The target is a C1q domain-containing protein from Phytophthora.

Target sequence: MAYTFDLDPVSAERIEELESKLRDQQNEVTRMSRVESKLQEELTRLKAELEAAQVVSFIQLEATGANGLSWLCWKGTESDDFKVTGANSVVKVRRPGVYRVVAFVSCLSSNYRHTVDLLKKGISIQSAWCNNARGHYTTTPLGLTTRLLAGDVLSVKCHATTSGTSYLSIERLGN

Starting nanobody, numbered sequentially along the chain: QVQLQESGGGLVQAGGSLRLSCAASGNSFSTDAYGWYRQAPGKEREFVAAIDNNGKTDYADSVKGRFTISRDNAKNTVYLQMNSLKPEDTAVYYCASYFGDYWGQGTQVTVSS

The two are predicted to dock like this:
Amino acid sequence: MAYTFDLDPVSAERIEELESKLRDQQNEVTRMSRVESKLQEELTRLKAELEAAQVVSFIQLEATGANGLSWLCWKGTESDDFKVTGANSVVKVRRPGVYRVVAFVSCLSSNYRHTVDLLKKGISIQSAWCNNARGHYTTTPLGLTTRLLAGDVLSVKCHATTSGTSYLSIERLGN
Amino acid sequence: QVQLQESGGGLVQAGGSLRLSCAASGNSFSTDAYGWYRQAPGKEREFVAAIDNNGKTDYADSVKGRFTISRDNAKNTVYLQMNSLKPEDTAVYYCASYFGDYWGQGTQVTVSS
């Protein structure tokens, strides 16, 4: 049979002290575990927000003509981030960010010095000459990377006679 | 907030004239382009005329030679002078900004035979 075991007063006091310290350490581990859990939740939320903010979005549009203001009239599928308005002649961006804008403008060359212009809010931000030998079709490229604000609008003006199909691609690269 | 307010509509006999006005509030009038559209009962809204910030104009074929769009940047106002009106011109006329994508409430034009 096991013996009855009596602790001397010093050993009993020491055991109580160690048990109190153990309880304090257990409470601290629980607190740290709770903090870790909250930090993990925050990291998960921030990672999801970062991935959503980095979503690349774009629109691709075609035009076979211009209106009487010489603005190309676009056809294509709108998306959550791009709206075609202004009787199909204006593209509005809905998100701020850095954008790549590329256009290929198809026109019939003439003897006159005509330009193709990429416009932001009606103000030219890039121009190119569309001069070639008279009577020849030409494709005039425009392209830039620029920061746009939410609600900024883009349009393309062609001062020469349009002929064939023109293309516009607008891609959001990020914040 | 930008608002567009049309005025000048009414009843007129065929061959008559009306002048519509569109007053714009806001800071961007001089850099925007504006258009007039119309909608007859049971029909889709159709283009009538447009003017850009440099004063270049465009017209629907059905109104060329009869209608004139103009703008006064000092008054933040776009005008549509409608001459030689026909019963087919009967519609609600709307002013729209192109870059702001705003529309007015419309003004009724009725052309009687």

All structures and changes in binding described here are computed predictions, not measurements.

## Candidate 1: Y98R

Y98R, in the binder's CDR3, sharply reduces predicted binding. The starting tyrosine packs against target W71 and G86, whereas the arginine variant cannot be placed on the target with confidence. A flexible, charged side chain is probably a poor substitute for a flat ring beside tryptophan. The starting design remains the current lead.

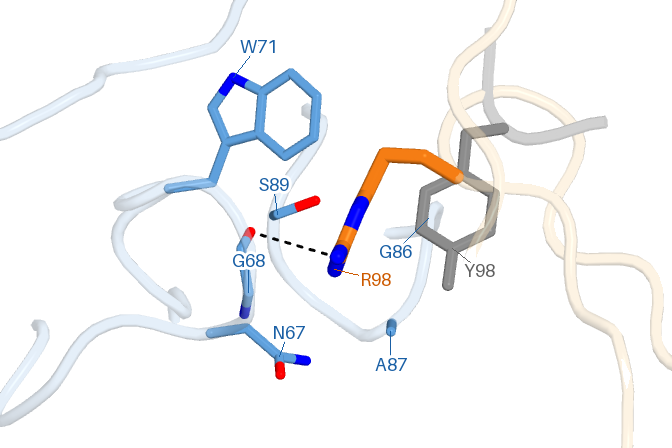
Y98R with the old side chain in gray, the new one in orange, and target residues including W71 and G86 in blue. Dashes in these pictures mark polar contacts in a single prediction; the text follows the consensus of the predictions, so the two can differ.

## Candidate 2: D52V and K56W

The CDR2 pair D52V and K56W gives a much poorer predicted binder. In the current lead, both residues lie against target L69, with D52 forming a salt bridge to target K157 and K56 a hydrogen bond to target S70. The hydrophobic replacements are unlikely to preserve these polar interactions, but no reliable complex emerges, and their separate effects are unknown.

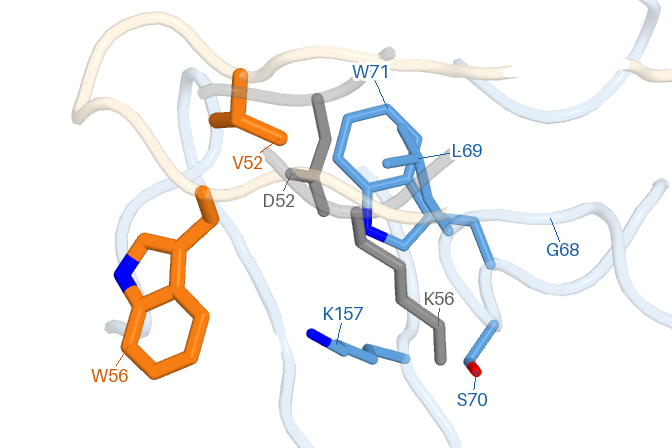
D52V and K56W with target L69, S70 and K157.

## Candidate 3: D58G

With D58G in CDR2, predicted binding is improved. The aspartate packs against target G68 and L69 and hydrogen-bonds to the G68 backbone, while glycine only grazes them. Elsewhere, binder Y37 gains packing on target A87, binder F47 on target G68, and the binder's Y98 backbone bonds to target T85. Hydrogen bonds from binder K56 to target S70 and binder D101 to target T85 are lost.

Removing the side chain may let the framework settle closer to the target's loops. This candidate becomes the current lead.

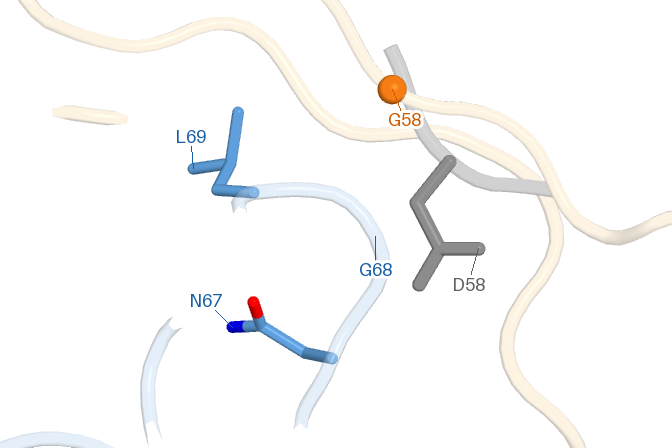
D58G beside target N67, G68 and L69.

## Candidate 4: S30R and Y98F

Combining S30R in CDR1 with Y98F in CDR3 leaves predicted binding essentially unchanged. Neither serine nor arginine at binder position 30 makes a lasting contact. F98 keeps the tyrosine's packing on target L69, W71 and G86, and its backbone still hydrogen-bonds to target T85 and G86. Neither substitution is carried forward.

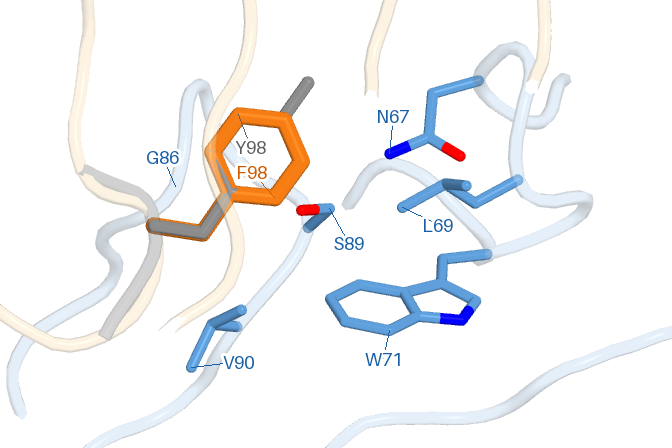
Y98F with target L69, W71 and G86.

## Candidate 5: Y98F

Y98F alone also makes no appreciable difference to predicted binding. The ring meets the same target residues, and both backbone hydrogen bonds persist. The hydroxyl therefore appears dispensable, and the match with candidate 4 suggests that S30R does little. The current lead keeps Y98.

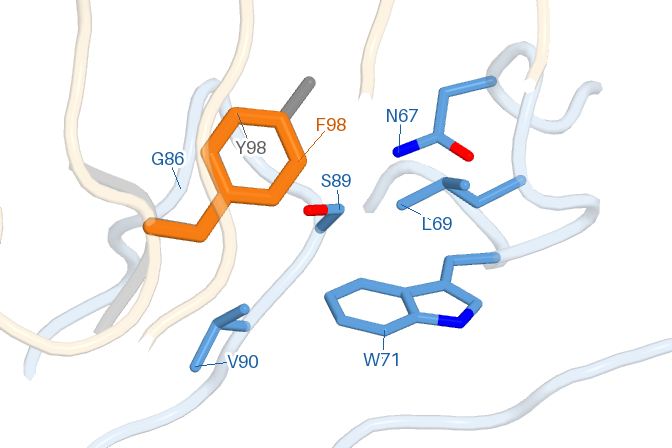
Y98F among target N67, L69, W71 and G86.

## Candidate 6: F99Y

Predicted binding holds about level with F99Y in CDR3. Either ring packs against target W71, V90, K121 and V153, and the binder backbone here hydrogen-bonds to target K92. Tyrosine adds a hydrogen bond to the backbone of target G122, whose benefit may be offset by the cost of taking a hydroxyl out of water. The current lead stays as it is.

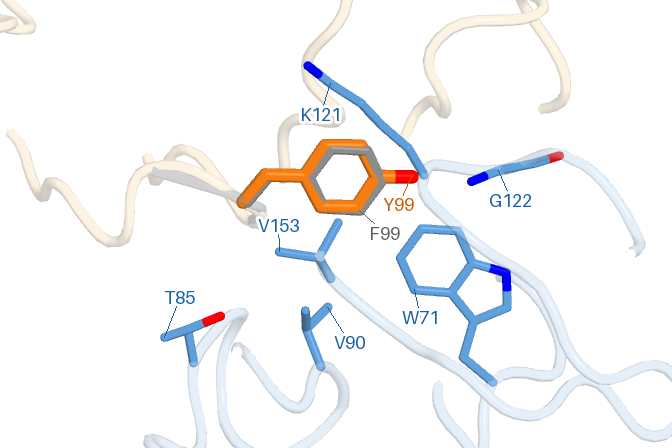
F99Y with target W71, V90, K121, G122 and V153.

## Candidate 7: F99Y and G100D

F99Y together with its CDR3 neighbor G100D makes a better predicted binder. Y99 again keeps the ring's contacts and adds the bond to target G122. D100, like the glycine before it, only brushes target K92.

Since F99Y alone is neutral, the gain seems to need G100D, by itself or in concert with the tyrosine. The contacts do not explain it, although a negative charge near lysine or a less flexible loop could help. Both substitutions enter the current lead.

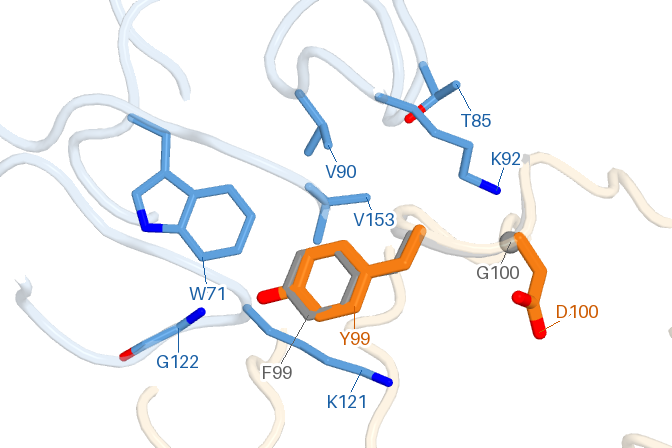
F99Y and G100D with target W71, K92, K121 and G122.

## Candidate 8: G58S and Y99F

G58S in CDR2 and Y99F in CDR3 together reduce predicted binding greatly. Serine packs on target G68 and bonds to its backbone, much as the original aspartate does. F99 stays in its hydrophobic site but cannot hydrogen-bond to target G122. Binder F47 loses its packing on target G68, and hydrogen bonds from binder N53 to target K121 and from the binder's Y98 backbone to target T85 disappear.

A side chain at 58 may push the framework away, though the two substitutions are not separated here. The current lead is kept.

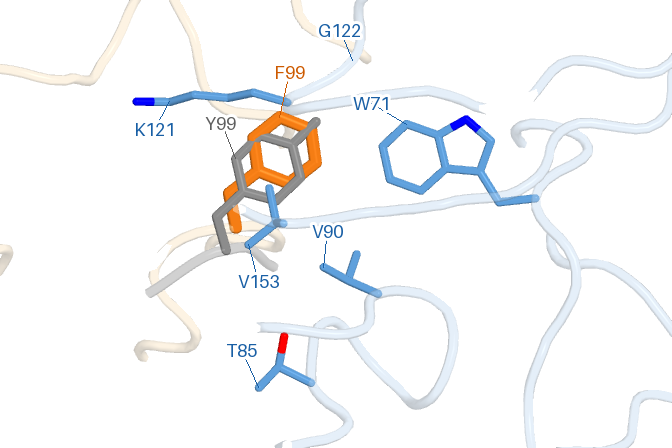
Y99F with target W71, V90, G122 and V153.

## Candidate 9: T31N and Y99L

A far poorer predicted binder results from T31N in CDR1 with Y99L in CDR3. Asparagine gives up the threonine's faint contact with target K121. Leucine still reaches target W71, K121 and V153, but loses V90 and the hydrogen bonds to K92 and G122.

The binder's Y98 backbone also loses its bonds to target T85 and G86, and binder N53 its bond to target K121. New contacts from binder Y98 to target L69 and binder D101 to target T85 evidently do not compensate. The larger disruption is around position 99, but this pair alone cannot assign the cause.

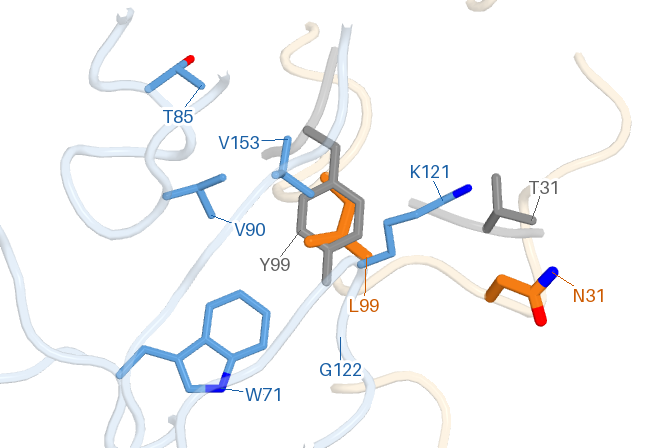
Y99L and T31N with target W71, V90, K121 and V153.

## Candidate 10: I51M and Y98F

Pairing I51M in CDR2 with Y98F in CDR3 improves predicted binding. Methionine, like isoleucine, makes only marginal contact with target L69. F98 preserves the packing on target W71 and G86 and the backbone bonds to T85 and G86. Nearby, binder F47 gains target N67 and binder N54 hydrogen-bonds to the backbone of target G122, while binder D52 leaves target L69.

Y98F is neutral in an earlier background, so a repositioning of CDR2 by M51 is plausible, but I51M is not tested alone. Both are carried into the current lead.

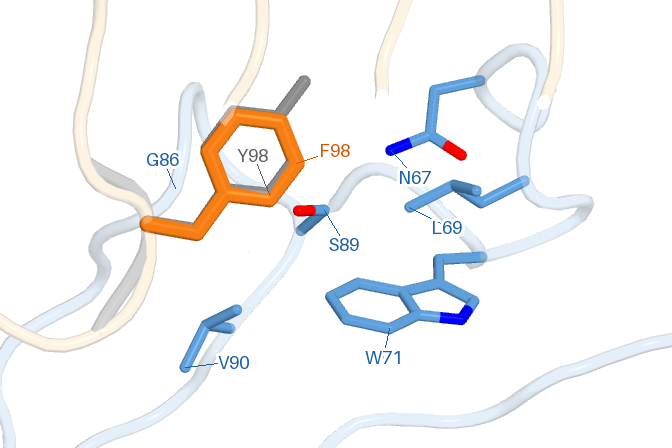
Y98F near target N67, L69, W71 and G86.

## Candidate 11: Y99L

On its own, Y99L cuts predicted binding steeply. Leucine retains only target W71 and K121, losing the packing on V90 and V153 and the bonds to K92 and G122. Binder F98 picks up target L69, but binder F47, D52 and N54 lose target N67, W71 and G122, respectively.

Hydrophobicity alone seems insufficient here. The shorter, branched side chain probably cannot span the site as a six-membered ring does, which could also account for candidate 9. Y99 stays.

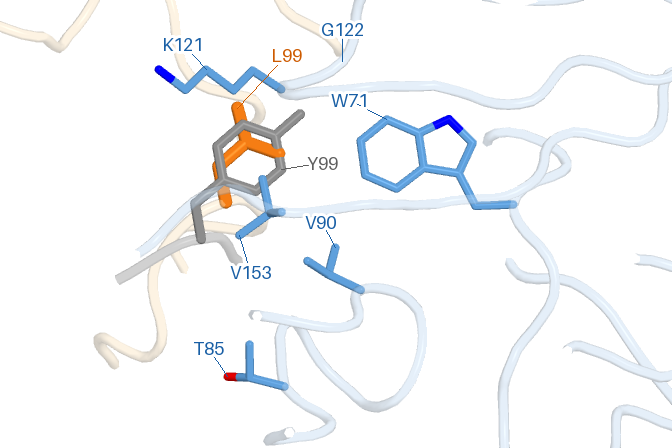
Y99L with target W71, V90, K121 and V153.

## Candidate 12: D52L and Y99M

Predicted binding is heavily reduced by D52L in CDR2 combined with Y99M in CDR3. In the current lead both positions rest on target W71, and Y99 extends to target V90, K121 and V153. The variant has no dependable modelled arrangement. Flexible methionine may replace the ring poorly, but leucine at 52 could also be responsible.

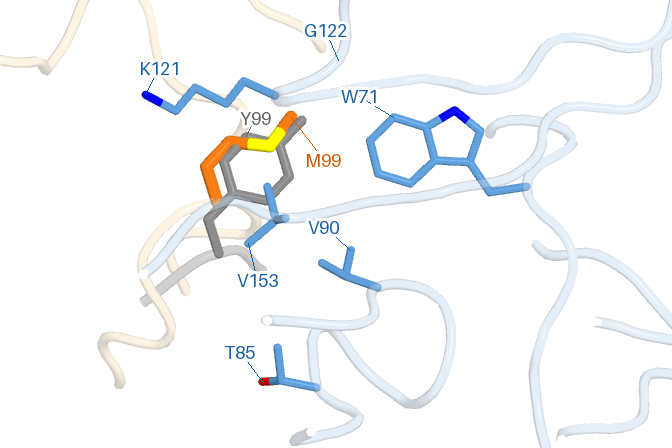
Y99M with target W71, V90, K121 and V153.

## Candidate 13: G58V

The single CDR2 substitution G58V yields a much poorer predicted binder. Valine packs on target G68 and L69, which glycine scarcely reaches, and binder D52 regains its salt bridge with target K157. However, binder F47 loses target N67, binder D52 loses target W71, and binder W103 loses target A87.

As aspartate and serine already suggest, a side chain here seems to act as a spacer, gaining local contact at the expense of the wider fit. The current lead keeps glycine.

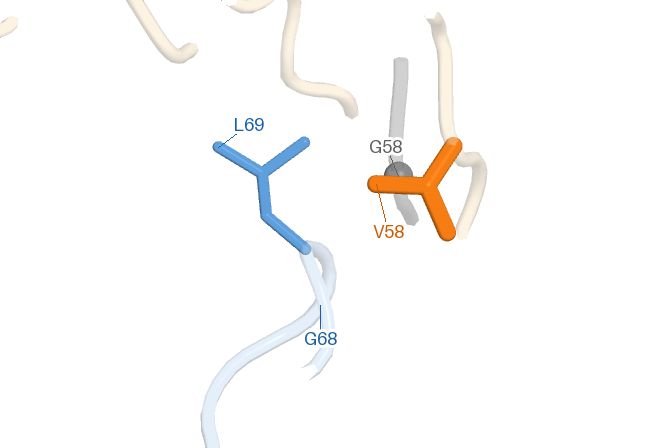
G58V against target G68 and L69.

## Candidate 14: T31I and N54L

With T31I in CDR1 and N54L in CDR2, predicted binding is about the same. Isoleucine skims target K121 just as threonine does. Leucine trades the asparagine's hydrogen bond to the target G122 backbone for light contact with G122 and I123. That bond appears not to be essential, and the extra hydrophobic surface brings no evident gain. Neither substitution is retained.

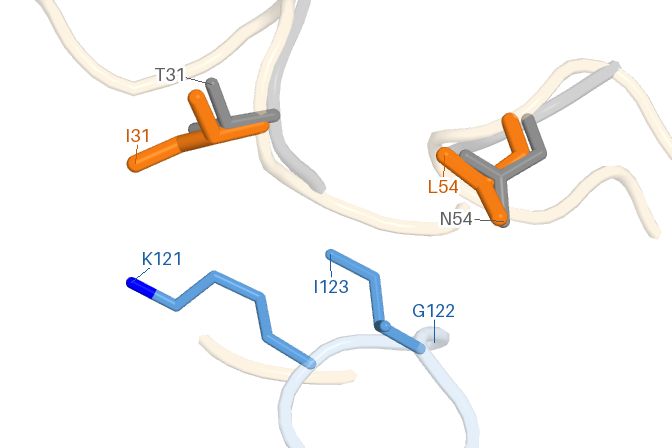
N54L and T31I with target K121, G122 and I123.

## Candidate 15: Y99L and D100G

Y99L plus D100G, both in CDR3, leaves predicted binding greatly reduced. Leucine touches target W71, K121 and V153 but again misses V90 and the bonds to K92 and G122. Glycine loses the aspartate's slight contact with target K92.

Binder F47, D52 and N53 lose target N67, W71 and K121, respectively, while binder F98 gains target L69 and binder D101 bonds to target T85. Y99L alone causes a large drop, so the cost of D100G cannot be read from this pair.

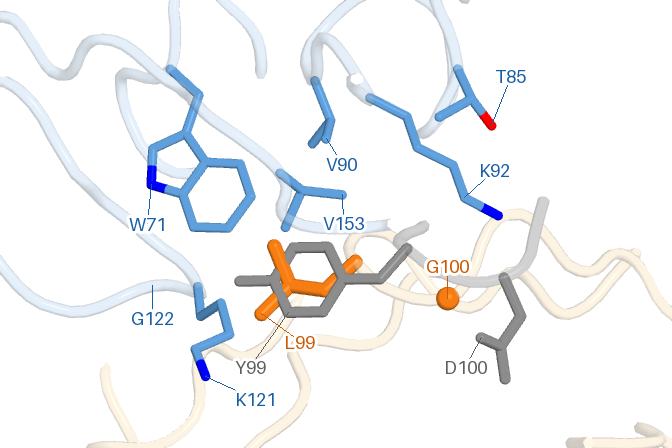
Y99L and D100G with target W71, V90, K92 and G122.

## Candidate 16: F98N and Y99W

Changing both CDR3 rings through F98N and Y99W makes a far poorer predicted binder. The original pair packs on target W71 and makes backbone bonds to target T85, G86 and K92, whereas the variant's placement is uncertain. Asparagine offers little nonpolar surface, and tryptophan may be too bulky for the site by target V90 and V153. Either could explain the result.

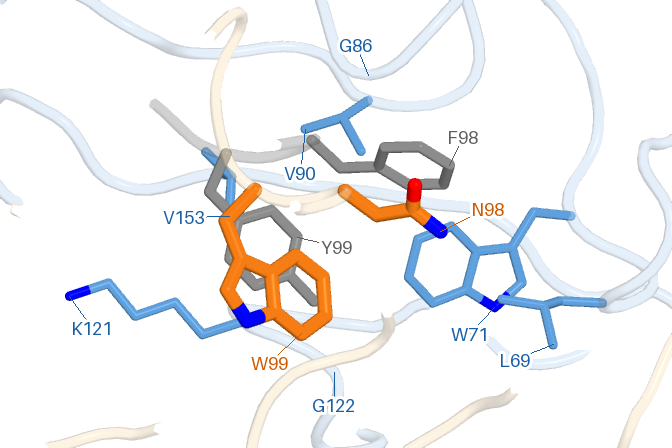
F98N and Y99W with target W71, G86, V90 and V153.

## Candidate 17: N54H and G58Y

Predicted binding falls substantially with N54H and G58Y in CDR2. Histidine exchanges the bond to target G122 for packing on target I123. Tyrosine lies against target G68 and L69 and hydrogen-bonds to target K157. Binder F98 gains target L69, and binder D101 bonds to the target G86 backbone.

Meanwhile, binder Y37, F47 and D52 lose target A87, N67 and W71, respectively. The resemblance to G58V suggests that bulk at 58 again displaces the framework, although N54H may contribute.

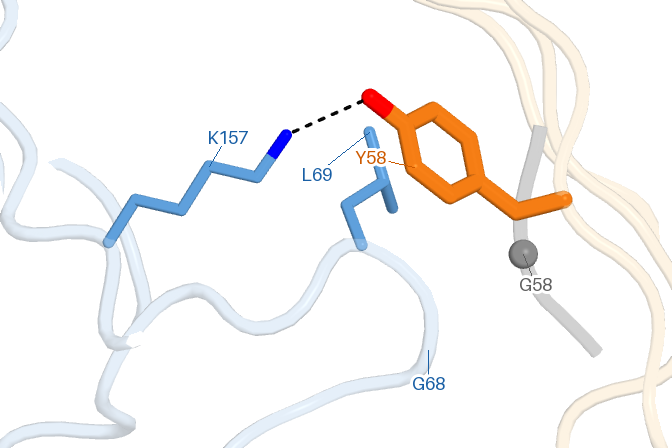
G58Y with target G68, L69 and K157.

## Candidate 18: K56S and Y99K

K56S in CDR2 with Y99K in CDR3 reduces predicted binding by a wide margin. Serine removes a positive charge that sits close to target K157. Lysine at 99 replaces the ring with a positive charge at a largely hydrophobic site flanked by target K92 and K121. That mismatch is a plausible cause, but no trustworthy complex is obtained, and any benefit of K56S remains unknown.

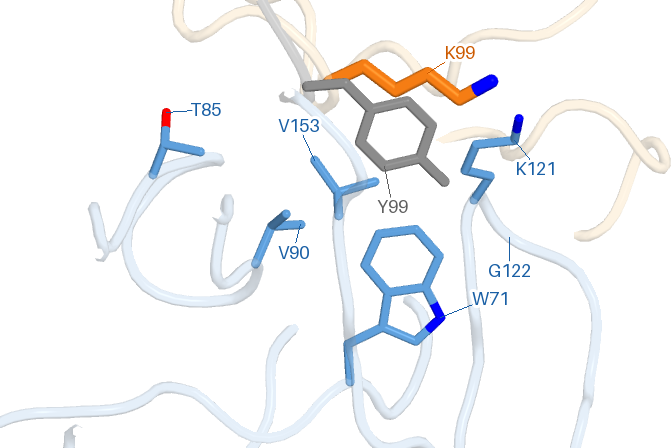
Y99K with target W71, V90, K121 and V153.

## The final design

Candidate 10 is the best overall and a far better predicted binder than the starting nanobody, with a confidently modelled interface. It carries I51M, D58G, Y98F, F99Y and G100D.

Final sequence: QVQLQESGGGLVQAGGSLRLSCAASGNSFSTDAYGWYRQAPGKEREFVAAMDNNGKTGYADSVKGRFTISRDNAKNTVYLQMNSLKPEDTAVYYCASFYDDYWGQGTQVTVSS

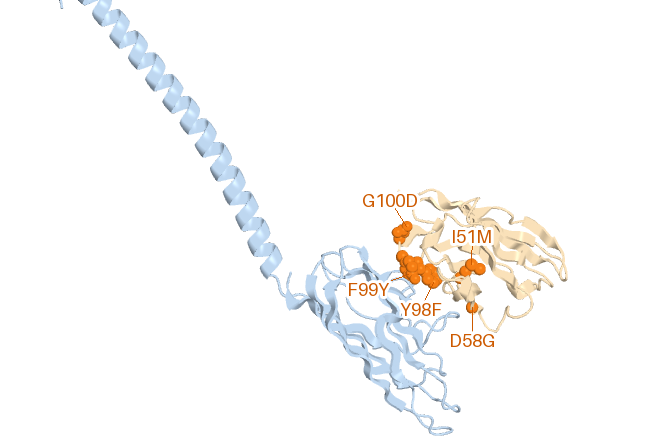
The whole final complex, with the target in pale blue, the binder in pale orange, and side chains that differ from the start as orange spheres.

## What the target wants from a binder

The predictions favor two adjacent aromatic residues in CDR3, both against target W71. Binder position 98 accepts phenylalanine or tyrosine, with its backbone bonded to target T85 and G86. Position 99 suits tyrosine or phenylalanine, reaching target V90, K121 and V153, and tyrosine adds a bond to G122. Binder D101 forms a salt bridge with target K83.

In CDR2, the predictions favor glycine at 58, apparently so that binder Y37 and W103 can rest on target A87 and binder F47 on target N67 and G68. Binder A50 packs on target L69, binder D52 on target W71, and binder N53 and N54 bond to the backbone of target K121 and G122. Binder M51 and D100 are worth keeping, although each arrives in a pair and has little direct contact. Positions 30, 31 and 54 look more tolerant.

The predictions argue against arginine at 98, leucine at 99, and side chains at 58, even ones that add contacts. Other replacements of the two rings, and hydrophobic residues at 52, fare badly too, but only in pairs, so the case against each is less certain.